Q: The target is an N-acetylmuramoyl-L-alanine amidase from Alphaproteobacteria, possibly just one domain: MKFINKHKSLNYDKRCKRLSIKYIIIHYTAMRTDVEAINYLCNKNNQVSSHFLINRIGKIFNLVNVNYRAWHAGKSYWKKERDINSNSIGIEIDNSGYNLDFENYNSLQFKAFVKLLIFLKKKYKIKSHNILAHSDISPYRKIDPGEKFPWNKLSSKKIVTMPKLLGKKLSEKIEHHLNSLSFRSIEKKTLYMLEIIGYDVKQAKVGKKKFKTLIKAYQMHFRKSMVNGYLDNNTYEIIKGHFNQSLTI

The starting nanobody, numbered sequentially, is: QVQLQESGGGLVQAGGSLRLSCAASGRTDRVFSTGWFRQAPGKEREFVAAIDVIFGSTNYADSVKGRFTISRDNAKNTVYLQMNSLKPEDTAVYYCAADRTLRIGKDAAYWGQGTQVTVSS

Computed backbone of the complex, before any changes:
């Protein structure tokens, strides 16, 4: 695998010895150009970085050695771990982002991203279900890589995992289990399942706005056809399938 | 977290029966499988039986099929191992284990302290 190594960030430290690399976290740069993004991620004063950046013509920059802890996740949580920088690899994709034009991810970026993901998954033994959005680990604070990121195309190549819908019989058995735990609202059942999947649900338990924010974050990754933050039946059934799938891995 | 308490072990003659219990307490809403392992002196811990919480699916080691039955009391968060037609080779410390997935192995997340089963000839 060939990387451009001529831009290096000093924004890194040692990974926590208790943690091993387990995840890949996908970001977008939210900037207009790769030059702007590289300068930002390599400027010591900004205190942020990533391991890799993929520009708009599909060039792959290695900015921080993977053995070190890059500063890409910020305040985050996944499956009871809060030091996601230590147990993950951060990849920035050159895209102007939601607050600018938020263009499609082009075919050159997709080809580069496929090659990079296959390489990293093999080298660090990263499972397909451990490729996450920044908005998965920080759903109340971050929205990248957004709903235009090609999760379904990557899943068809068996690079990432997307939830599988349950048949009627299995869905009913999951629902029976949820009822046995005395959950009476669809919201409480959903928060229970999302927490088991890996999300930080604490803020969503105490606020309707935060609940909507969490559902929107989930939809951007797992149901891009409907990203409105409302828990409709289709979103609920996707979450049930996801919950079941998370228990078999 | 999750605490597991075994009971029901003891001394029994070959051909006899015992029922082991494993009571779970704590964050049991995060437990999706429970099972039994056993360890005889000088041997590795081996799988005996398991049951999952959602579907009730059971699995048994070949050495105990037809003699042992695993079941779950949903109201008590308790799993039972009914051991019939006991043989001297069933003599071991029996450990309850529980896990955060629907399948359970030697890397299970939670373990009890064990209960001795001794089968005399």
């Amino acid at each position: 695998m060939k990387f451009i190594n001529k831009h290096k960030s000093l924004n890194y430290d040692k990974r926590c010895k208790r943690l091993s690399i387990k995840y890949i976290i996908i970001h977008y740069t939210a900037m207009r150009t790769d030059v702007e993004a590289i300068n930002y991620l390599c400027n010591k004063n900004n205190q942020v970085s990533s391991h890799f950046l993929i520009n708009r013509i599909g060039k792959i920059f290695n900015l921080v050695n993977v053995n070190y802890r890059a500063w890409h996740a910020g305040k985050s949580y996944w499956k009871k771990e809060r030091d996601i920088n230590s147990n993950s690899i951060g990849i920035e994709i050159d895209n102007s982002g939601y607050n600018l034009d938020f263009e499609n991810y082009n075919s050159l970026q997709f080809k580069a991203f496929v090659k990079l993901l296959i390489f990293l998954k093999k080298k660090y033994k990263i499972k397909s279900h451990n490729i996450l959005a920044h908005s998965d680990i920080s759903p109340y604070r971050k929205i990248d890589p957004g709903e235009k990121f090609p999760w379904n195309k990557l899943s068809s190549k068996k690079i990432v995992t997307m939830p599988k819908l349950l048949g009627k019989k299995l869905s009913e058995k999951i629902e029976h289990h949820l009822n046995s735990l005395s959950f009476r609202s669809i919201e409480k059942k959903t928060l229970y399942m999302l927490e088991i999947i890996g999300y930080d649900v604490k803020q969503a338990k105490v606020g309707k706005k935060k609940f909507k924010t969490l559902i929107k974050a989930y939809q951007m990754h797992f149901r891009k056809s409907m990203v409105n933050g409302y828990l409709d039946n289709n979103t609920y059934e996707i979450i049930k399938g996801h919950f079941n799938q998370s228990l078999t891995i | 977290q999750v605490q597991l308490q075994e009971s029901g072990g003891g001394l029994v003659q070959a051909g006899g029966s015992l029922r082991l219990s494993c009571a779970a307490s704590g964050r049991t809403d995060r437990v999706f499988s429970t099972g039994w392992f056993r360890q005889a002196p000088g041997k590795e811990r081996e799988f005996v039986a398991a049951i999952d919480v959602i579907f009730g699916s059971t699995n048994y080691a070949d050495s105990v099929k037809g003699r042992f039955t695993i079941s779950r009391d949903n109201a008590k968060n308790t799993v039972y191992l009914q051991m019939n037609s006991l043989k001297p080779e069933d003599t071991a410390v029996y450990y309850c284990a529980a896990d955060r997935t629907l399948r359970i192995g030697k890397d299970a997340a939670y373990w009890g302290q064990g209960t001795q089963v001794t089968v005399s000839s």

All structures and binding outcomes here are computed, not measured.

The binder's Asp29 rests against the target's Tyr192, with a backbone hydrogen bond, and its Phe55 lies on the target's Leu170 and Lys173. Would an Asp29→Phe + Phe55→Glu variant beat the starting template?

A: Probably not; it is predicted to fall far short. No reliable bound arrangement emerges, so neither replacement can be singled out.

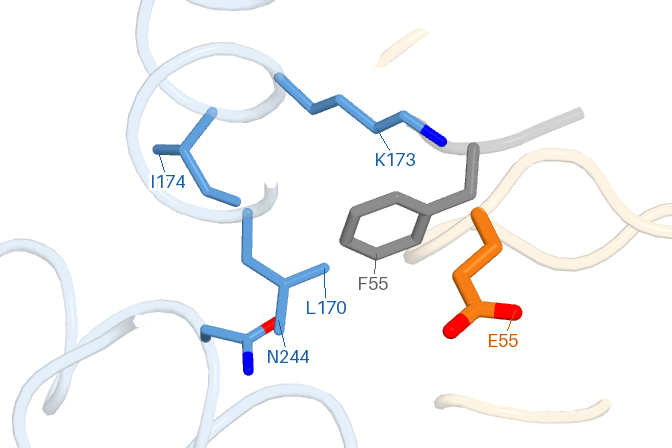
Phe55→Glu, overlaid on the template's pose, with the old side chain gray, the new one orange, and target residues Leu170, Lys173, Ile174 and Asn244 blue. Each close-up shows one of several predicted models, with close polar atoms joined by dashes; the text follows the consensus of the predictions, so the two can differ.

Q: Is the binder improved by Thr101→Ser + Leu102→Trp? In CDR3, Thr101 grazes the target's Leu247 and Ile249, while Leu102 sits against Leu247, their backbones hydrogen-bonded.

A: It appears not; predicted binding worsens. Trp102 keeps those contacts, hydrogen-bonds to the target's Asn244 and reaches Thr248, while Ser101 meets Ile249. The richer contacts don't explain the loss.

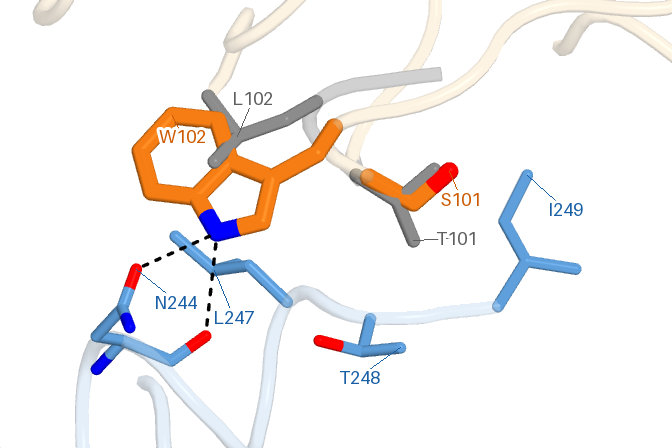
Thr101→Ser + Leu102→Trp beside target residues Asn244, Leu247, Thr248 and Ile249.

Q: Arg30, in CDR1, forms a salt bridge with the target's Glu195 and leans on Ile196; Thr101 makes only glancing contact. Does Arg30→Tyr + Thr101→Arg render the binder less effective?

A: No, it is predicted to be about equally effective, and the template stays. Tyr30 hydrogen-bonds to Glu195 and still covers Ile196, perhaps standing in for arginine. Arg101 only brushes the target.

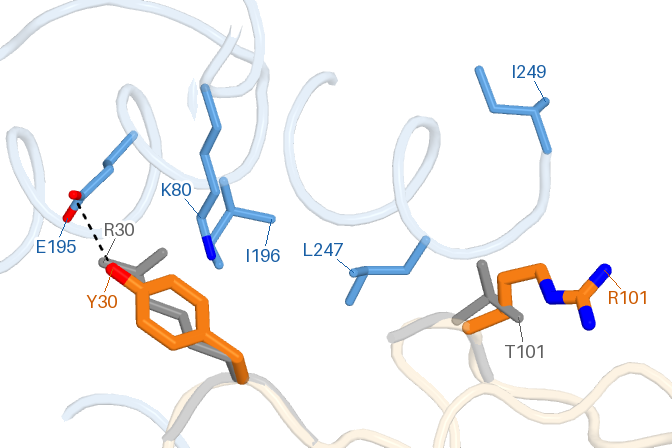
Arg30→Tyr + Thr101→Arg near target residues Glu195, Ile196, Leu247 and Ile249.

Q: Is Arg30→Lys + Arg100→Phe predicted to give the better binder? Arg30 has that salt bridge, and Arg100 skims the target's Leu247.

A: No, a worse one. Lys30 loses Glu195 and Ile196 and lies near the target's Lys80, another positive charge, while Phe100 remains peripheral. Keeping the charge apparently doesn't preserve arginine's role, though either replacement could contribute.

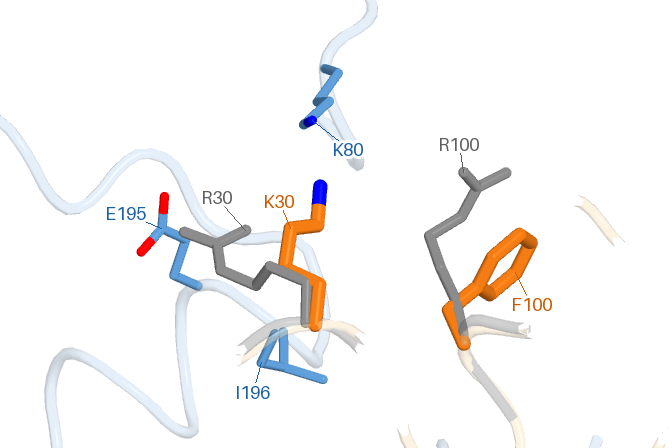
Arg30→Lys + Arg100→Phe, with target residues Lys80, Glu195 and Ile196.

Q: Does Asp29→His + Phe55→Ile make the binder stickier? These are again the residues on the target's Tyr192 and on Leu170 and Lys173, respectively.

A: No, far less sticky by prediction, with no trustworthy pose. Both such failures replace Asp29, but both also change position 55.

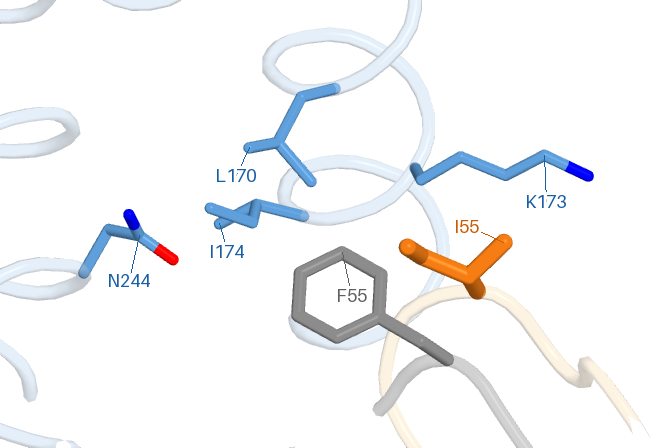
Phe55→Ile, with target residues Leu170, Lys173, Ile174 and Asn244.

Q: Phe55 covers the target's Leu170 and Lys173, and Thr101 hardly reaches Leu247 and Ile249. Should I worry that Phe55→Glu + Thr101→Lys might wreck binding?

A: No, it is predicted to enhance it, and this becomes the template. Glu55 keeps both contacts. Lys101 lies along Leu247 and Ile249 and hydrogen-bonds to the backbone of the target's Ser246, plausibly thanks to its long chain and donor tip. The binder's Asp29 also gains Leu181, and its Phe32 and Val53 gain His177. Since Glu55 is tolerated here, suspicion for the first failure shifts toward Asp29→Phe.

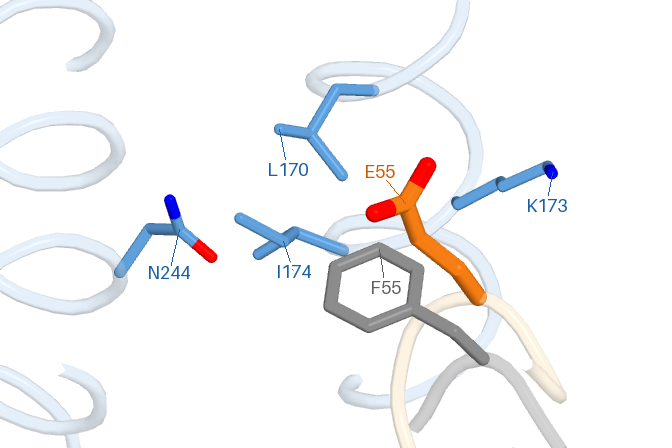
Phe55→Glu beside target residues Leu170, Lys173, Ile174 and Asn244.

Q: Phe32 nestles among the target's His177, Ile196, Phe243 and Leu247, and Leu102 holds Leu247. Would a Phe32→Glu + Leu102→Ile variant outdo the template?

A: Probably not; predicted binding is far poorer, and no dependable pose is found. Burying a carboxylate in that largely hydrophobic patch is a likely cost, although isoleucine's branching could matter too.

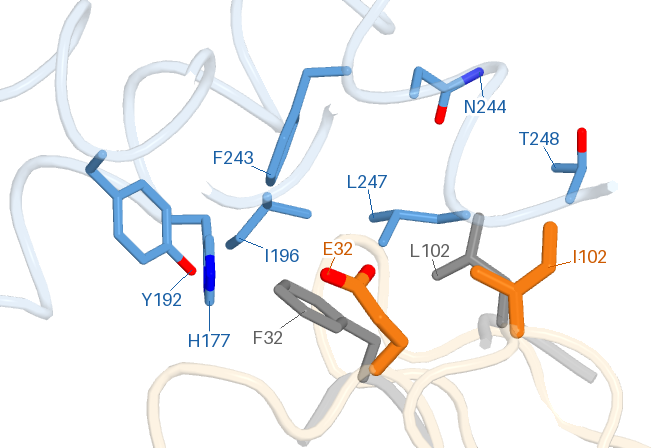
Phe32→Glu + Leu102→Ile, overlaid on the template's pose, with target residues including Ile196, Phe243 and Leu247.

Q: Is the binder improved by Glu55→Tyr + Leu102→Phe? Glu55 touches the target's Leu170 and Lys173, and Leu102 touches Leu247.

A: It appears so in the predictions, and both replacements enter the template. Tyr55 keeps its neighbours and adds a hydrogen bond to the target's Asn244. Phe102 retains the backbone bond and spreads over Leu247 and Thr248. These gains seem to outweigh Phe32 and Val53 losing His177.

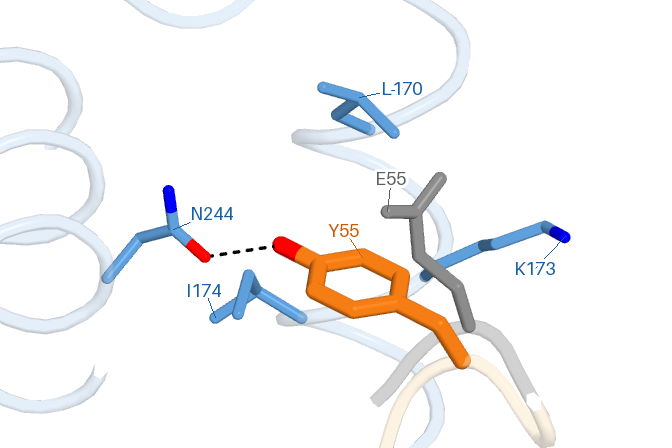
Glu55→Tyr among target residues Leu170, Lys173, Ile174 and Asn244.

Q: Asp52 in CDR2 and Ile104 in CDR3 have no lasting contact with the target. Does Asp52→Asn + Ile104→Leu make the binder less effective?

A: No, it is predicted to be more effective, so both are carried forward. Neither new residue engages the target steadily, and the contacts don't explain the gain. An effect on loop shape or charge is only a guess.

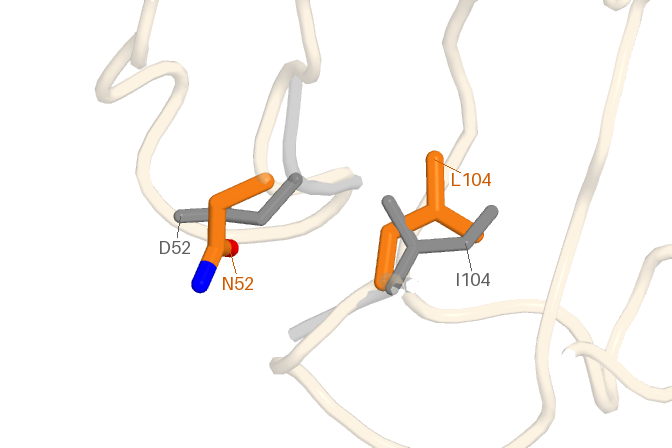
Asp52→Asn + Ile104→Leu, with no target residue near enough to draw.

Q: Phe32 sits against the target's Ile196, Phe243 and Leu247, and Phe102 against Leu247. Is Phe32→Tyr + Phe102→Leu predicted to bind better?

A: No, worse. Tyr32 hydrogen-bonds to the target's Tyr192 but gives up Ile196, and the binder's Asp29 loses Leu181. Leu102 still holds Leu247. The hydroxyl may suit this greasy patch poorly, or the smaller residue at 102 may be responsible.

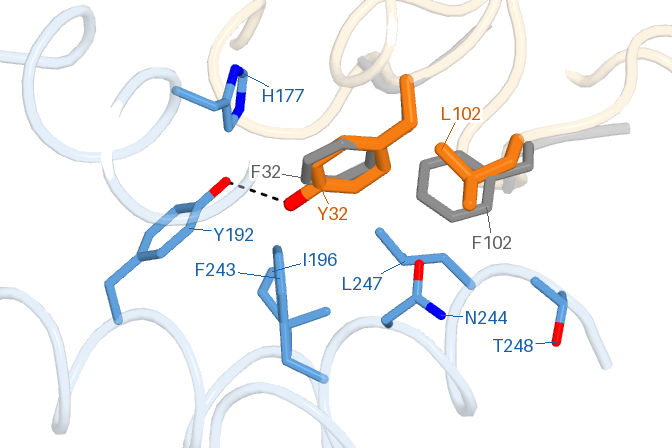
Phe32→Tyr + Phe102→Leu, with target residues including Tyr192, Ile196, Phe243 and Leu247.

Q: Does Tyr55→Phe + Phe102→Leu make it stickier? Tyr55 lies on the target's Leu170 and Lys173 and bonds to Asn244; Phe102 lies on Leu247.

A: No, it is modelled as much less sticky. Phe55 adds contact with Ile174 but lacks the hydroxyl for Asn244, while Leu102 keeps Leu247 and the backbone bond. Losing both a hydrogen bond and some aromatic surface may explain the drop.

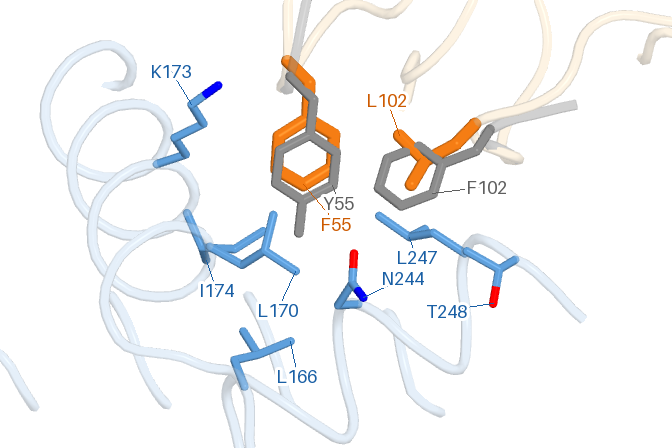
Tyr55→Phe + Phe102→Leu near target residues Leu170, Lys173, Ile174, Asn244 and Leu247.

Q: I'm worried Asp29→Glu + Phe102→Leu might wreck binding. Asp29 touches the target's Leu181 and Tyr192, bonding to the latter through the backbone, and Phe102 rests on Leu247. Should I be?

A: Somewhat; binding is predicted to worsen. Both new residues keep those contacts, though the binder's Arg27 now approaches the like-charged Lys80 of the target. Three losing variants share Phe102→Leu, which suggests the ring matters without isolating it.

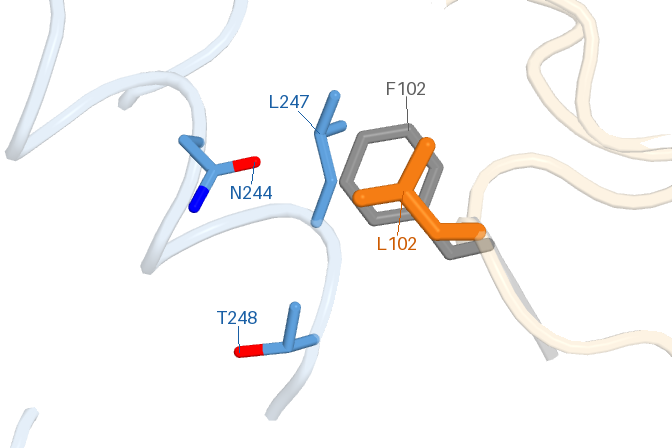
Phe102→Leu beside target residues Asn244, Leu247 and Thr248.

Q: Asp29 meets the target's Leu181 and Tyr192. Lys101 bonds to Ser246's backbone, touches Leu247 and sits near Lys79. Would an Asp29→Leu + Lys101→Arg variant beat the template?

A: Probably not; it is expected to fall well short. The binder shifts, leaving Leu29 without steady contact. Arg101 touches Leu247 and Ile249 but misses Ser246, and the binder's Arg30 abandons Glu195 and Ile196 for Ser180 and Leu181. Asp29 may help hold CDR1 in place, though the lost Ser246 bond could also count.

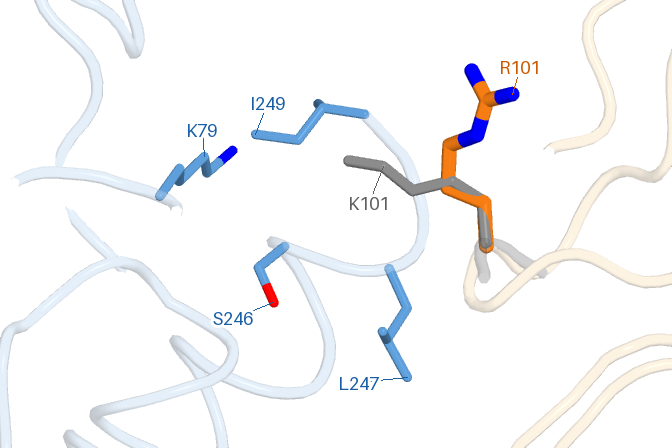
Lys101→Arg near target residues Lys79, Ser246, Leu247 and Ile249.

Q: Is the binder improved by Ile54→Val + Tyr55→Trp? Ile54 fits against the target's Ile174, His177 and Phe243, and Tyr55 against Leu170 and Lys173, with its bond to Asn244.

A: It appears not; predicted binding worsens greatly. The shorter Val54 no longer reaches Phe243, and Trp55 keeps Leu170 and Lys173 but loses the hydrogen bond. Either loss could be responsible.

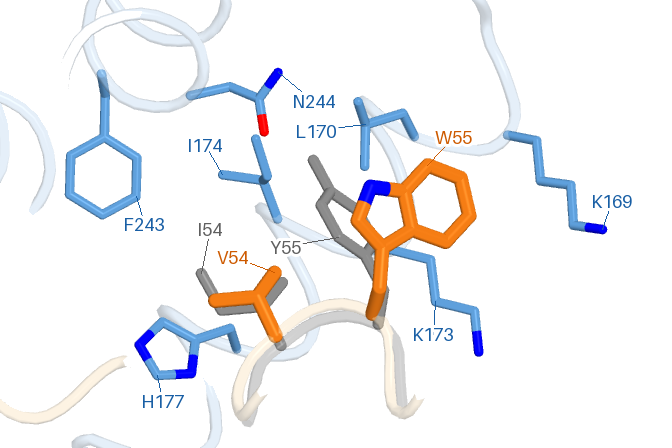
Ile54→Val + Tyr55→Trp, with target residues including Leu170, Ile174, His177, Phe243 and Asn244.

Q: Does Tyr55→Phe + Lys106→Arg render the binder less effective? Tyr55 has those same partners, while Lys106 has no stable target contact.

A: Yes, it is predicted to be less effective. Phe55 again trades the Asn244 bond for contact with Ile174. Arg106 stays off the interface, so the missing hydroxyl is the likelier cause.

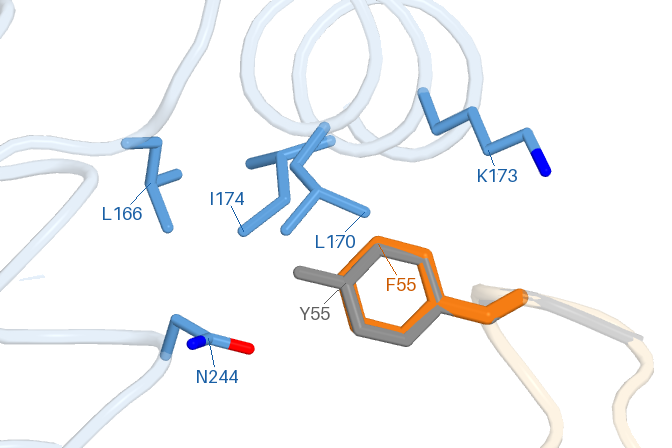
Tyr55→Phe among target residues Leu170, Lys173, Ile174 and Asn244.

Q: Which design comes out best?

A: The template carrying Asp52→Asn + Phe55→Tyr + Thr101→Lys + Leu102→Phe + Ile104→Leu. It is predicted to bind far better than the start, with a confidently modelled interface: QVQLQESGGGLVQAGGSLRLSCAASGRTDRVFSTGWFRQAPGKEREFVAAINVIYGSTNYADSVKGRFTISRDNAKNTVYLQMNSLKPEDTAVYYCAADRKFRLGKDAAYWGQGTQVTVSS

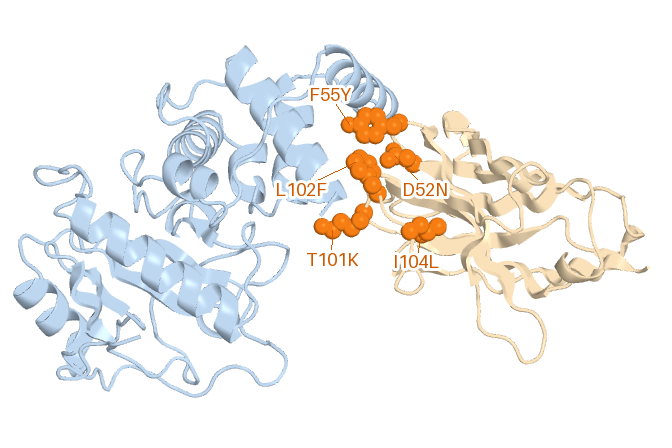
The whole final complex, with the target pale blue, the binder pale orange and the side chains that differ from the start as orange spheres.

Q: What does this target want from a binder?

A: The predictions favor hydrophobic coverage of its helices, flanked by well-placed polar bonds. Since every variant pairs two replacements, individual preferences remain inferences.

In CDR1, they favor Asp29 against the target's Leu181 and Tyr192, Arg30 reaching Glu195 and Ile196 (tyrosine may also serve), and a nonpolar ring, Phe32, on Ile196, Phe243 and Leu247. In CDR2, they favor Ile54, long enough to reach Phe243, and Tyr55, whose ring covers Leu170 and Lys173 while its hydroxyl meets Asn244. In CDR3, they favor Lys101 bonding to Ser246's backbone and Phe102 on Leu247, with the backbone hydrogen bond intact. Asn52 and Leu104 help as a pair, for reasons the contacts don't reveal.

They argue against replacing Asp29, putting lysine at 30, making position 32 polar, shortening Ile54, dropping Tyr55's hydroxyl, or exchanging Phe102 for leucine. Extra contacts alone, as with Trp102, do not ensure better predicted binding.